# Minibinder mutations at the surface of a bacterial phosphoesterase

The starting design was a 92-residue helical minibinder with no reliably predicted position on its target, a phosphoesterase from a Dehalococcoidia bacterium.

Target sequence, possibly one domain of the protein: MARIVVISDTHARSLERLPQELLKELAEADWVVHCGDYTSIAVLSELRHLSRRFIGVYGNIDPREIREELPDKTVFEVEGRRIGVTHPAWGGPPFGIEEEIAKEFERVDIILFGHTHDACYKTIAGVVFLNPGQAYPSFKNPASLGIVTIGQEGMDVEIRSFE

Starting design: LKRLIERILMILLSPRLDEADERLQDRVVREAAGGGGQQQDQQQIQQQEQQLQQNPNSPGGRRYNRDQRAINRIRRAMRAIIRFLKRLLAAL

Co-folded model of the target and the binder:
Amino acid sequence: MARIVVISDTHARSLERLPQELLKELAEADWVVHCGDYTSIAVLSELRHLSRRFIGVYGNIDPREIREELPDKTVFEVEGRRIGVTHPAWGGPPFGIEEEIAKEFERVDIILFGHTHDACYKTIAGVVFLNPGQAYPSFKNPASLGIVTIGQEGMDVEIRSFE
Amino acid sequence: LKRLIERILMILLSPRLDEADERLQDRVVREAAGGGGQQQDQQQIQQQEQQLQQNPNSPGGRRYNRDQRAINRIRRAMRAIIRFLKRLLAAL
Repeated sequence: MARIVVISDTHARSLERLPQELLKELAEADWVVHCGDYTSIAVLSELRHLSRRFIGVYGNIDPREIREELPDKTVFEVEGRRIGVTHPAWGGPPFGIEEEIAKEFERVDIILFGHTHDACYKTIAGVVFLNPGQAYPSFKNPASLGIVTIGQEGMDVEIRSFE
Repeated sequence: LKRLIERILMILLSPRLDEADERLQDRVVREAAGGGGQQQDQQQIQQQEQQLQQNPNSPGGRRYNRDQRAINRIRRAMRAIIRFLKRLLAAL
């Protein structure tokens, strides 16, 4: 059984600004996935040191030094499930983009994405779409993360919110 | 009615509200650290916040924690309003 902790849209100069409960989840995960918009190289560096296994993509407001270190999208496998990761690069309304995201991947079981800051998950045509939300608290949204657990009994998806 | 709710949500979901939240958060740190109105870079603000968090019983730490609780109450109220308006819109 593998536990994947998913975050996105940290928009911070360091991880220390994020909620302690969120940081604890990151440290205990088998995989940490960041879906883009770090937006400092310090956050990326801290995530790589903290994580047992790290997967990251860059987002639309990330600086050049992050864009040079990370791909715009990627696919990896955990327990026989193919997982796509992206941060939509195009400007548009911050909602309702799952069909456009699906075009970026050919055969995946799960798509992890950021950009909208709206924590949610749903299944479309057999593919699970998960947005972990924003990793920091604001007037609009709590800080949140996604948890994907993959094992012999299948896959479970949870969104967890913090103050 | 539907259009009015949509307009209100566009205001509440705008990037300007996120910017206001960030400025308020930075101000709380500066005031608790005793910096007054002087403008500082983000790295300095984060270092000051770490010191306030590590010294919760200091006068600055107590002020920081009080103001953080107030901000969190405001955030909860705003989120509840947004959720309510989204539900009302879906019903129309």

All structures and outcomes were computed rather than measured, and each change in binding reflects how a structure prediction model rated that variant's interface. Each design was built on the best one so far, the incumbent, and compared with it.

## The binder's helical surfaces

The first mutation, Q42P, replaced a glutamine in binder helix 3 that had no assignable contacts. Predicted affinity was essentially unchanged. The model still could not place the binder, and the starting design remained the incumbent.

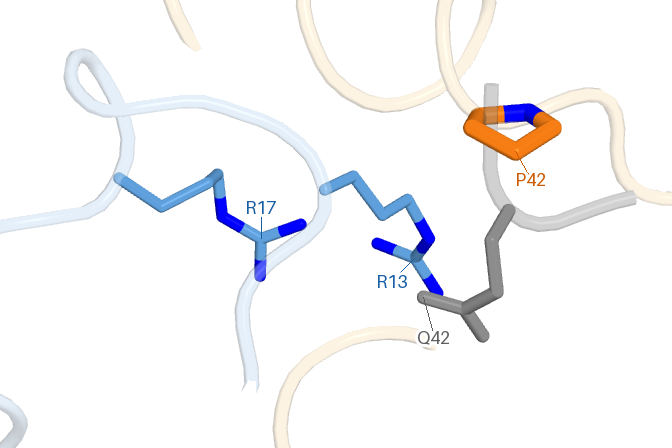
Q42P near target R13 and R17, with the old side chain in gray, the new one in orange and target residues in blue. These views use one predicted model apiece and draw its polar contacts as dashes; the description keeps to bonds found in a majority of the models.

P15D/D21E/Q25E/R79W altered three positions in helix 2 and one in helix 4, none with a known partner. This design was a poorer predicted binder and was set aside. Its placement was also uncertain, so no contacts could explain the decline.

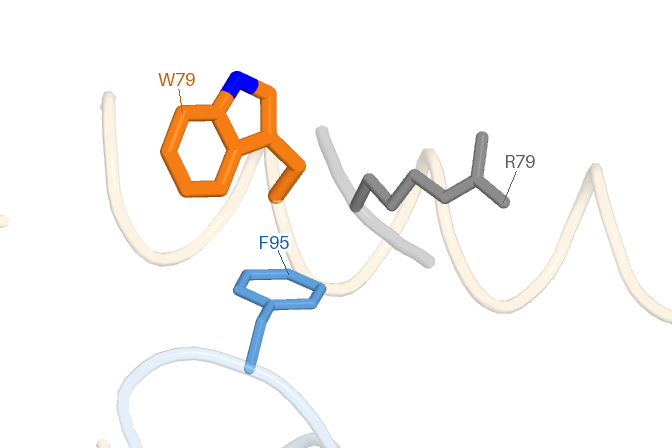
R79W with target F95, the old binder laid onto the new pose.

R79W was then made alone, replacing the helix 4 arginine in the still unplaced starting design. Predicted affinity rose sharply, and this became the incumbent. The binder now had a defined pose, in which W79 lay against target P137, N141, P142 and E163 and hydrogen-bonded to the backbone of S138 and F139. Tryptophan probably anchored the complex by combining a broad, rigid ring, well suited to proline surfaces, with the ability to hydrogen-bond.

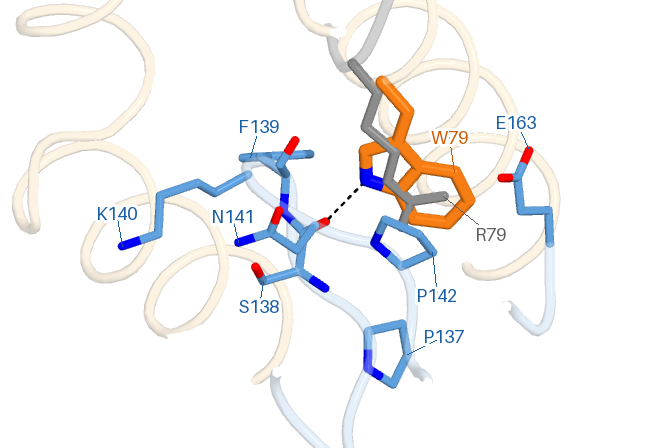
R79W beside target residues P137 through P142 and E163.

D21E lengthened an acidic side chain in helix 2 that touched target S138 and F139 and hydrogen-bonded to the F139 backbone. The modelled interaction got stronger, and the mutation was kept. E21 made the same contacts, while binder S14 gained a backbone hydrogen bond to target K140, binder M78 met F139, and binder D18 lost a hydrogen bond to S138. The extra reach may have let the helices settle more favorably around the target loop. Since R79W and D21E both helped, the earlier four-mutation design had probably suffered from P15D, Q25E or both.

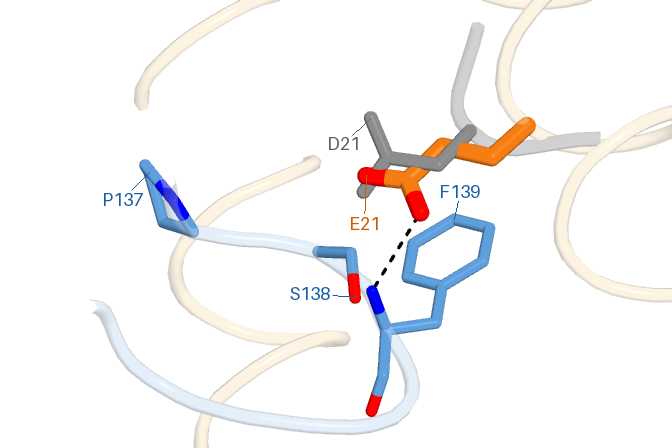
D21E with target P137, S138 and F139.

## The target's charged side chains and their surroundings

L13F/P15L/K86E changed three binder residues. L13 had rested on target K140 and hydrogen-bonded to it through the backbone, P15 had grazed K140, and K86 had formed a salt bridge with target D118. The design ranked far lower and was dropped. The pose shifted, none of the new residues held a steady contact, and binder S14 lost its hydrogen bond to K140. Binder E49 gained a salt bridge with target R13, but binder R75 came close to the like-charged target R17. Disturbed packing around K140 and the charge reversal at position 86 were both plausible causes.

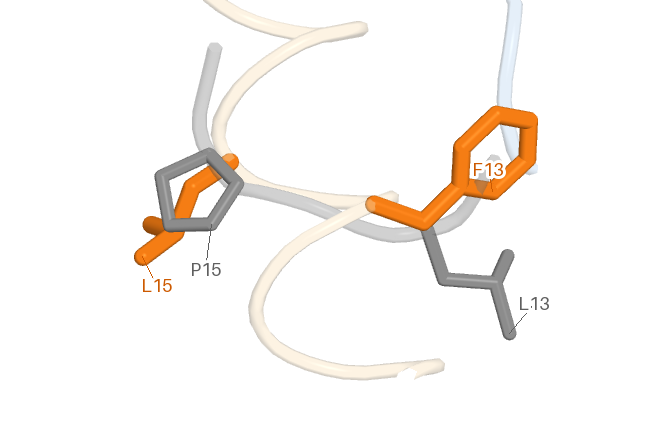
L13F and P15L, the old binder laid onto the new pose, with no target residue near enough to draw.

A20F/Q50E/Q53W involved helices 2 and 3. Binder A20 and Q53 had lacked stable contacts, and Q50 had only brushed target R17. The result was a better predicted binder and the new incumbent. F20 packed against target F139, W53 covered target E16 and R17, and E50 formed a salt bridge with R17, although it also approached the acidic E16. Aromatic packing and charge pairing could each have contributed, but their effects were not separated.

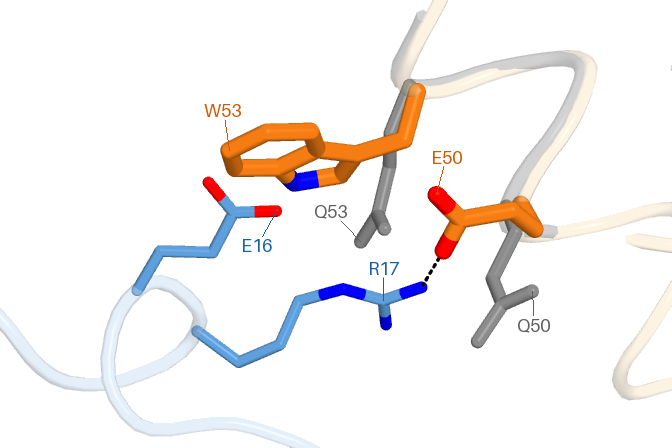
Q50E and Q53W with target E16 and R17, the old binder laid onto the new pose.

L13D/E49L/R83W replaced the binder leucine on target K140, a glutamate in marginal contact with target R17, and an arginine paired with target E163. Predicted affinity fell steeply, and the incumbent stood. D13 formed a salt bridge with K140, L49 packed against R17, and binder R76 paired with E163 while W83 found no lasting partner. However, binder E50 lost its bridge to R17, and the hydrogen bonds from binder W79 to the F139 backbone and binder Q46 to target R13 disappeared. The new salt bridges apparently did not compensate for disruption across the interface.

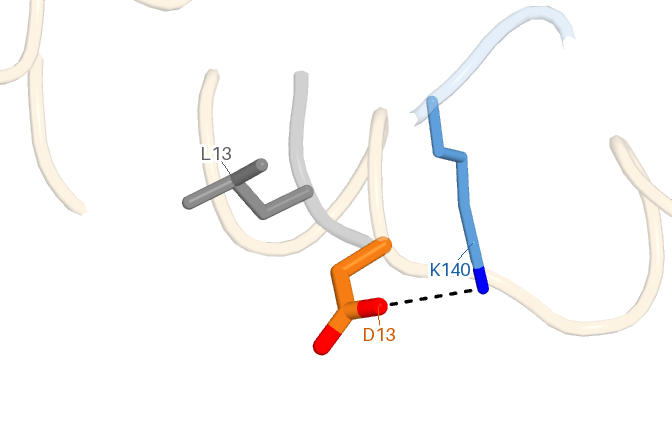
L13D with target K140.

## The target loop around F139

R75Y exchanged a helix 4 arginine that lay along target P137, S138 and F139. The design was less likely to bind, by the model, and was not retained. Y75 touched the same residues, but binder L24 left F139 and binder E50 lost its salt bridge with target R17. A rigid ring may have fitted less well than the flexible arginine, displacing other parts of the binder.

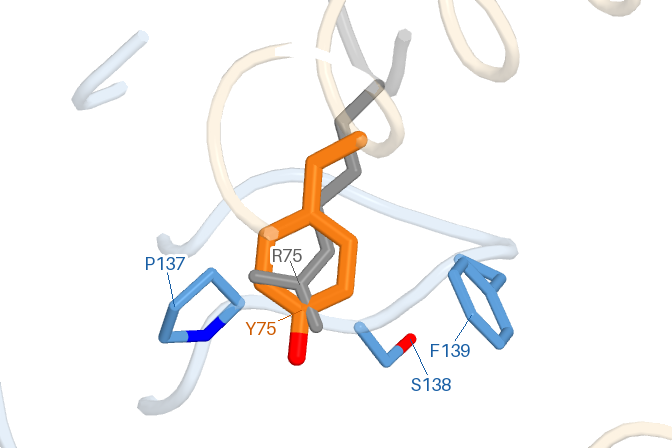
R75Y with target P137, S138 and F139.

E21K reversed the charge of the binder residue that touched target S138 and F139 and hydrogen-bonded to the F139 backbone. The modelled interaction got much weaker, and the mutation was rejected. The model could no longer place the binder with confidence. Aspartate and glutamate can both accept a hydrogen bond from a backbone amide, whereas the lysine side chain cannot, which probably explained the loss. Repulsion from nearby target K140 may have added to it.

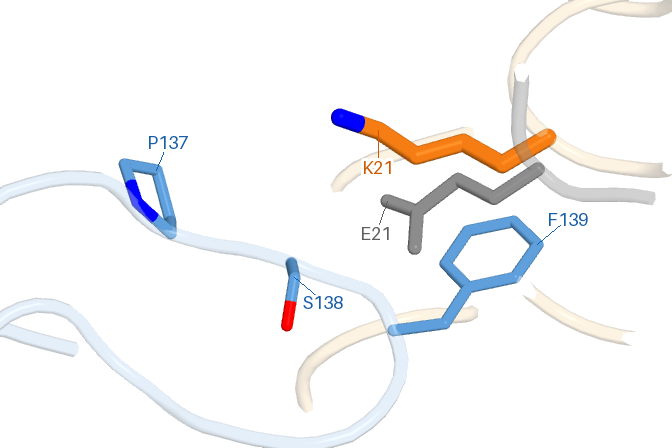
E21K with target P137, S138 and F139.

I82L swapped a helix 4 residue in contact with target K140 for its isomer. The design ranked about level with the incumbent, which stayed in place. L82 also packed against K140, suggesting that either branched hydrocarbon suited the lysine's aliphatic stem.

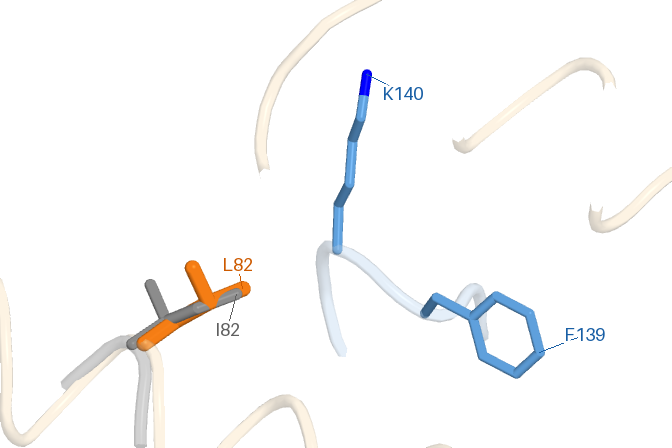
I82L with target F139 and K140.

I74L/R75Y/R83K was confined to helix 4, where I74 had touched target F139, R75 had lain along P137 to F139, and R83 had paired with target E163. Predicted affinity fell, and the design was discarded. Y75 kept the arginine's neighbors, but L74 only skimmed F139 and K83 hardly reached E163. Binder E50 again lost its bridge to target R17. R75Y had been unfavorable alone, so the cost of the two conservative mutations remained uncertain.

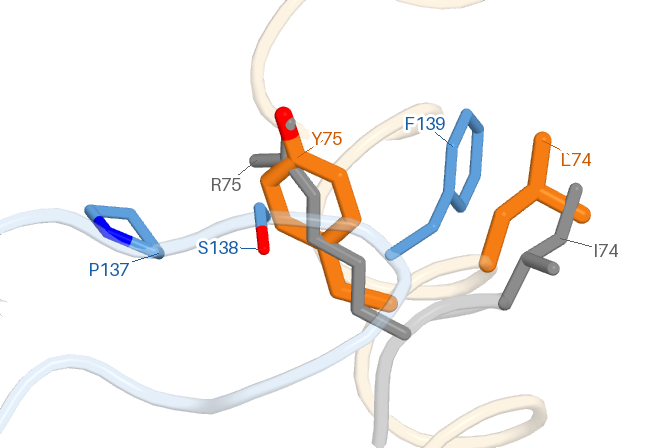
R75Y and I74L with target P137, S138 and F139.

L13M/E21P/E49M altered the binder's contacts with target K140, with S138 and F139, and with the edge of R17, respectively. It was a far poorer predicted binder and was not carried forward. No dependable pose remained. E21P was a likely contributor, since proline both removed the carboxylate and tends to distort helices, but it was not tested alone.

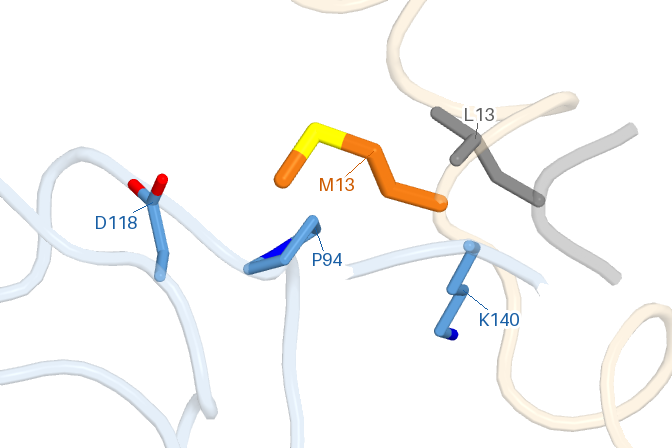
L13M with target P94, D118 and K140.

D18L/E21N/R83Q neutralized three binder charges. D18 and R83 had formed salt bridges with target K140 and E163, and E21 had bonded to the F139 backbone. The design ranked much lower, leaving the incumbent unchanged. Its pose was unresolved, consistent with these charged groups collectively helping to position the binder on the loop.

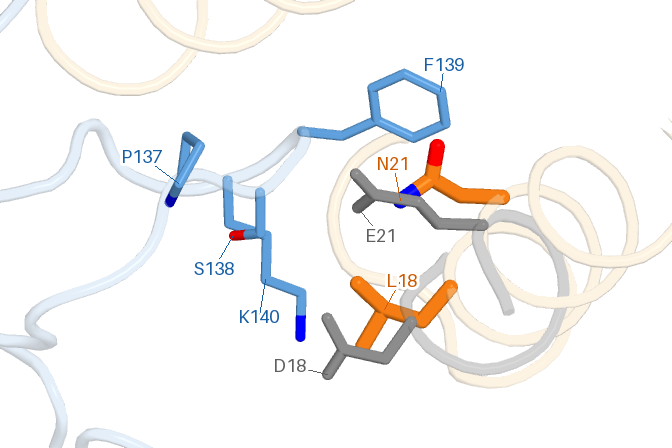
E21N and D18L with target P137 through K140, the variant laid onto the earlier design's pose.

L13A/L17Y/F20M/R75F changed four packing residues of the binder. L13 had touched target K140, L17 both F139 and K140, F20 F139, and R75 the stretch from P137 to F139. By the model, the design was far less likely to bind, and it was dropped. The binder again lacked a reliable placement. All four new side chains were largely hydrophobic, which suggested that the loop needed particular shapes as well as a nonpolar surface.

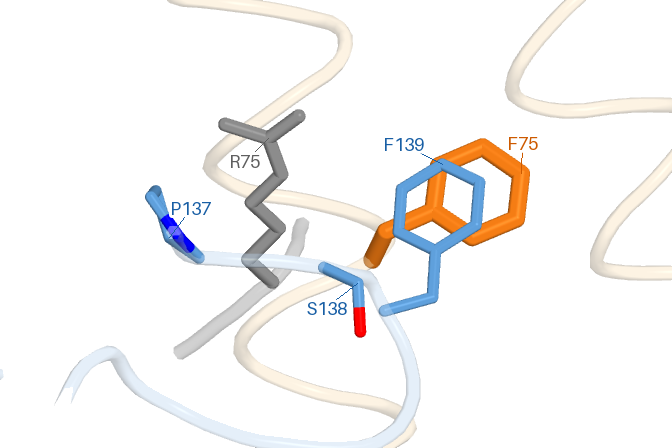
R75F with target P137, S138 and F139, the variant laid onto the earlier design's pose.

## The target helix at E16 and R17

M10A/D26M/W53Y/D67L combined three binder positions that had no persistent target contact with W53, which had covered target E16 and R17. The modelled interaction got stronger, and this design became the incumbent. Y53 packed against R17 only, and A10, M26 and L67 stayed off the interface. Binder E49 and E50 gained salt bridges with target R13 as binder Q46 withdrew from it, and binder I71 reached target F139. The smaller ring may have allowed helix 3 to reseat, although indirect effects of the other mutations could not be excluded.

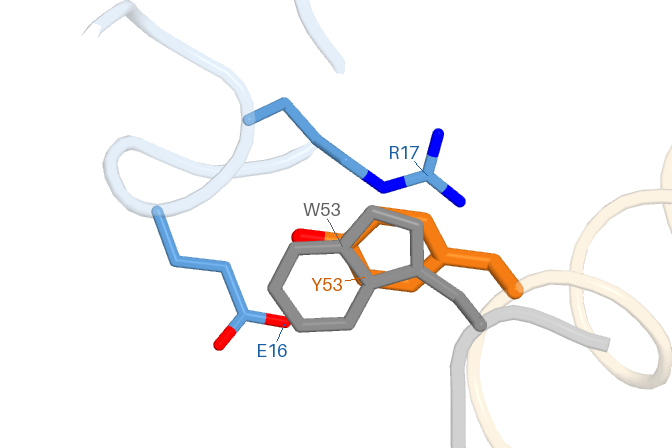
W53Y with target E16 and R17.

Y53A removed the binder ring that rested on target R17. Predicted affinity fell, and the tyrosine was retained. A53 made no steady contact, and both the binder E49 bridge to target R13 and the binder I71 contact with target F139 were lost. The ring probably supported the wider pose by lying against the arginine.

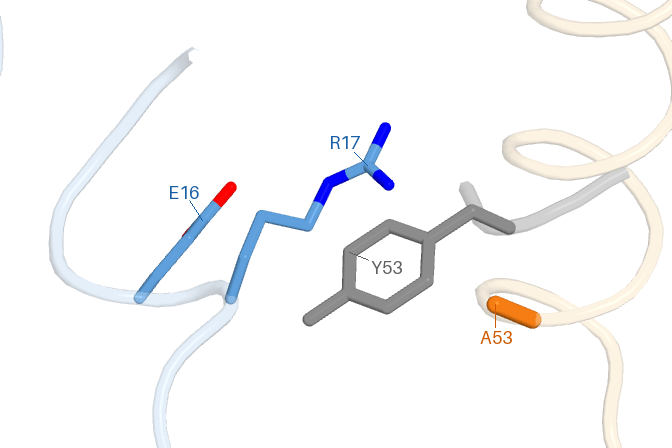
Y53A with target E16 and R17.

## The interface as a whole

The best design carried M10A, A20F, D21E, D26M, Q50E, Q53Y, D67L and R79W relative to the start. It was a far better predicted binder than the starting design, with a confidently modelled interface.

Final design: LKRLIERILAILLSPRLDEFEERLQMRVVREAAGGGGQQQDQQQIQQQEEQLYQNPNSPGGRRYNRLQRAINRIRRAMWAIIRFLKRLLAAL

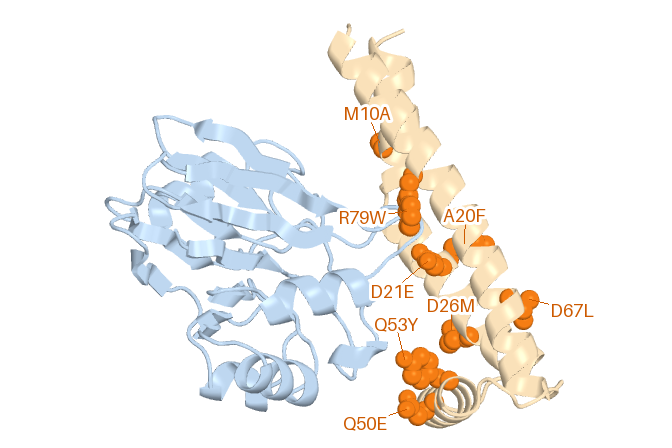
The whole final complex, with the target in pale blue, the binder in pale orange and side chains that differ from the start as orange spheres.

The predictions favored a binder that enclosed the target loop from P137 to P142. The clearest requirements were tryptophan at binder position 79 and an acid at 21, preferably glutamate, both hydrogen-bonded to the loop backbone. Target F139 was surrounded by nonpolar binder residues L17, F20, L24, I71, I74 and M78, with arginine preferred over tyrosine at 75. Target K140 was met by binder L13, the S14 backbone, an acid at 18, and isoleucine or leucine at 82, while binder R83 paired with target E163. At the second patch, the model favored glutamates at binder positions 49 and 50 facing target R13 and R17, with an aromatic ring at 53.

The predictions argued against lysine at binder position 21, tyrosine at 75 and alanine at 53. They also disfavored combinations that removed the charges around the loop or reshaped its packing, including every design that replaced binder L13, although that position was never changed alone.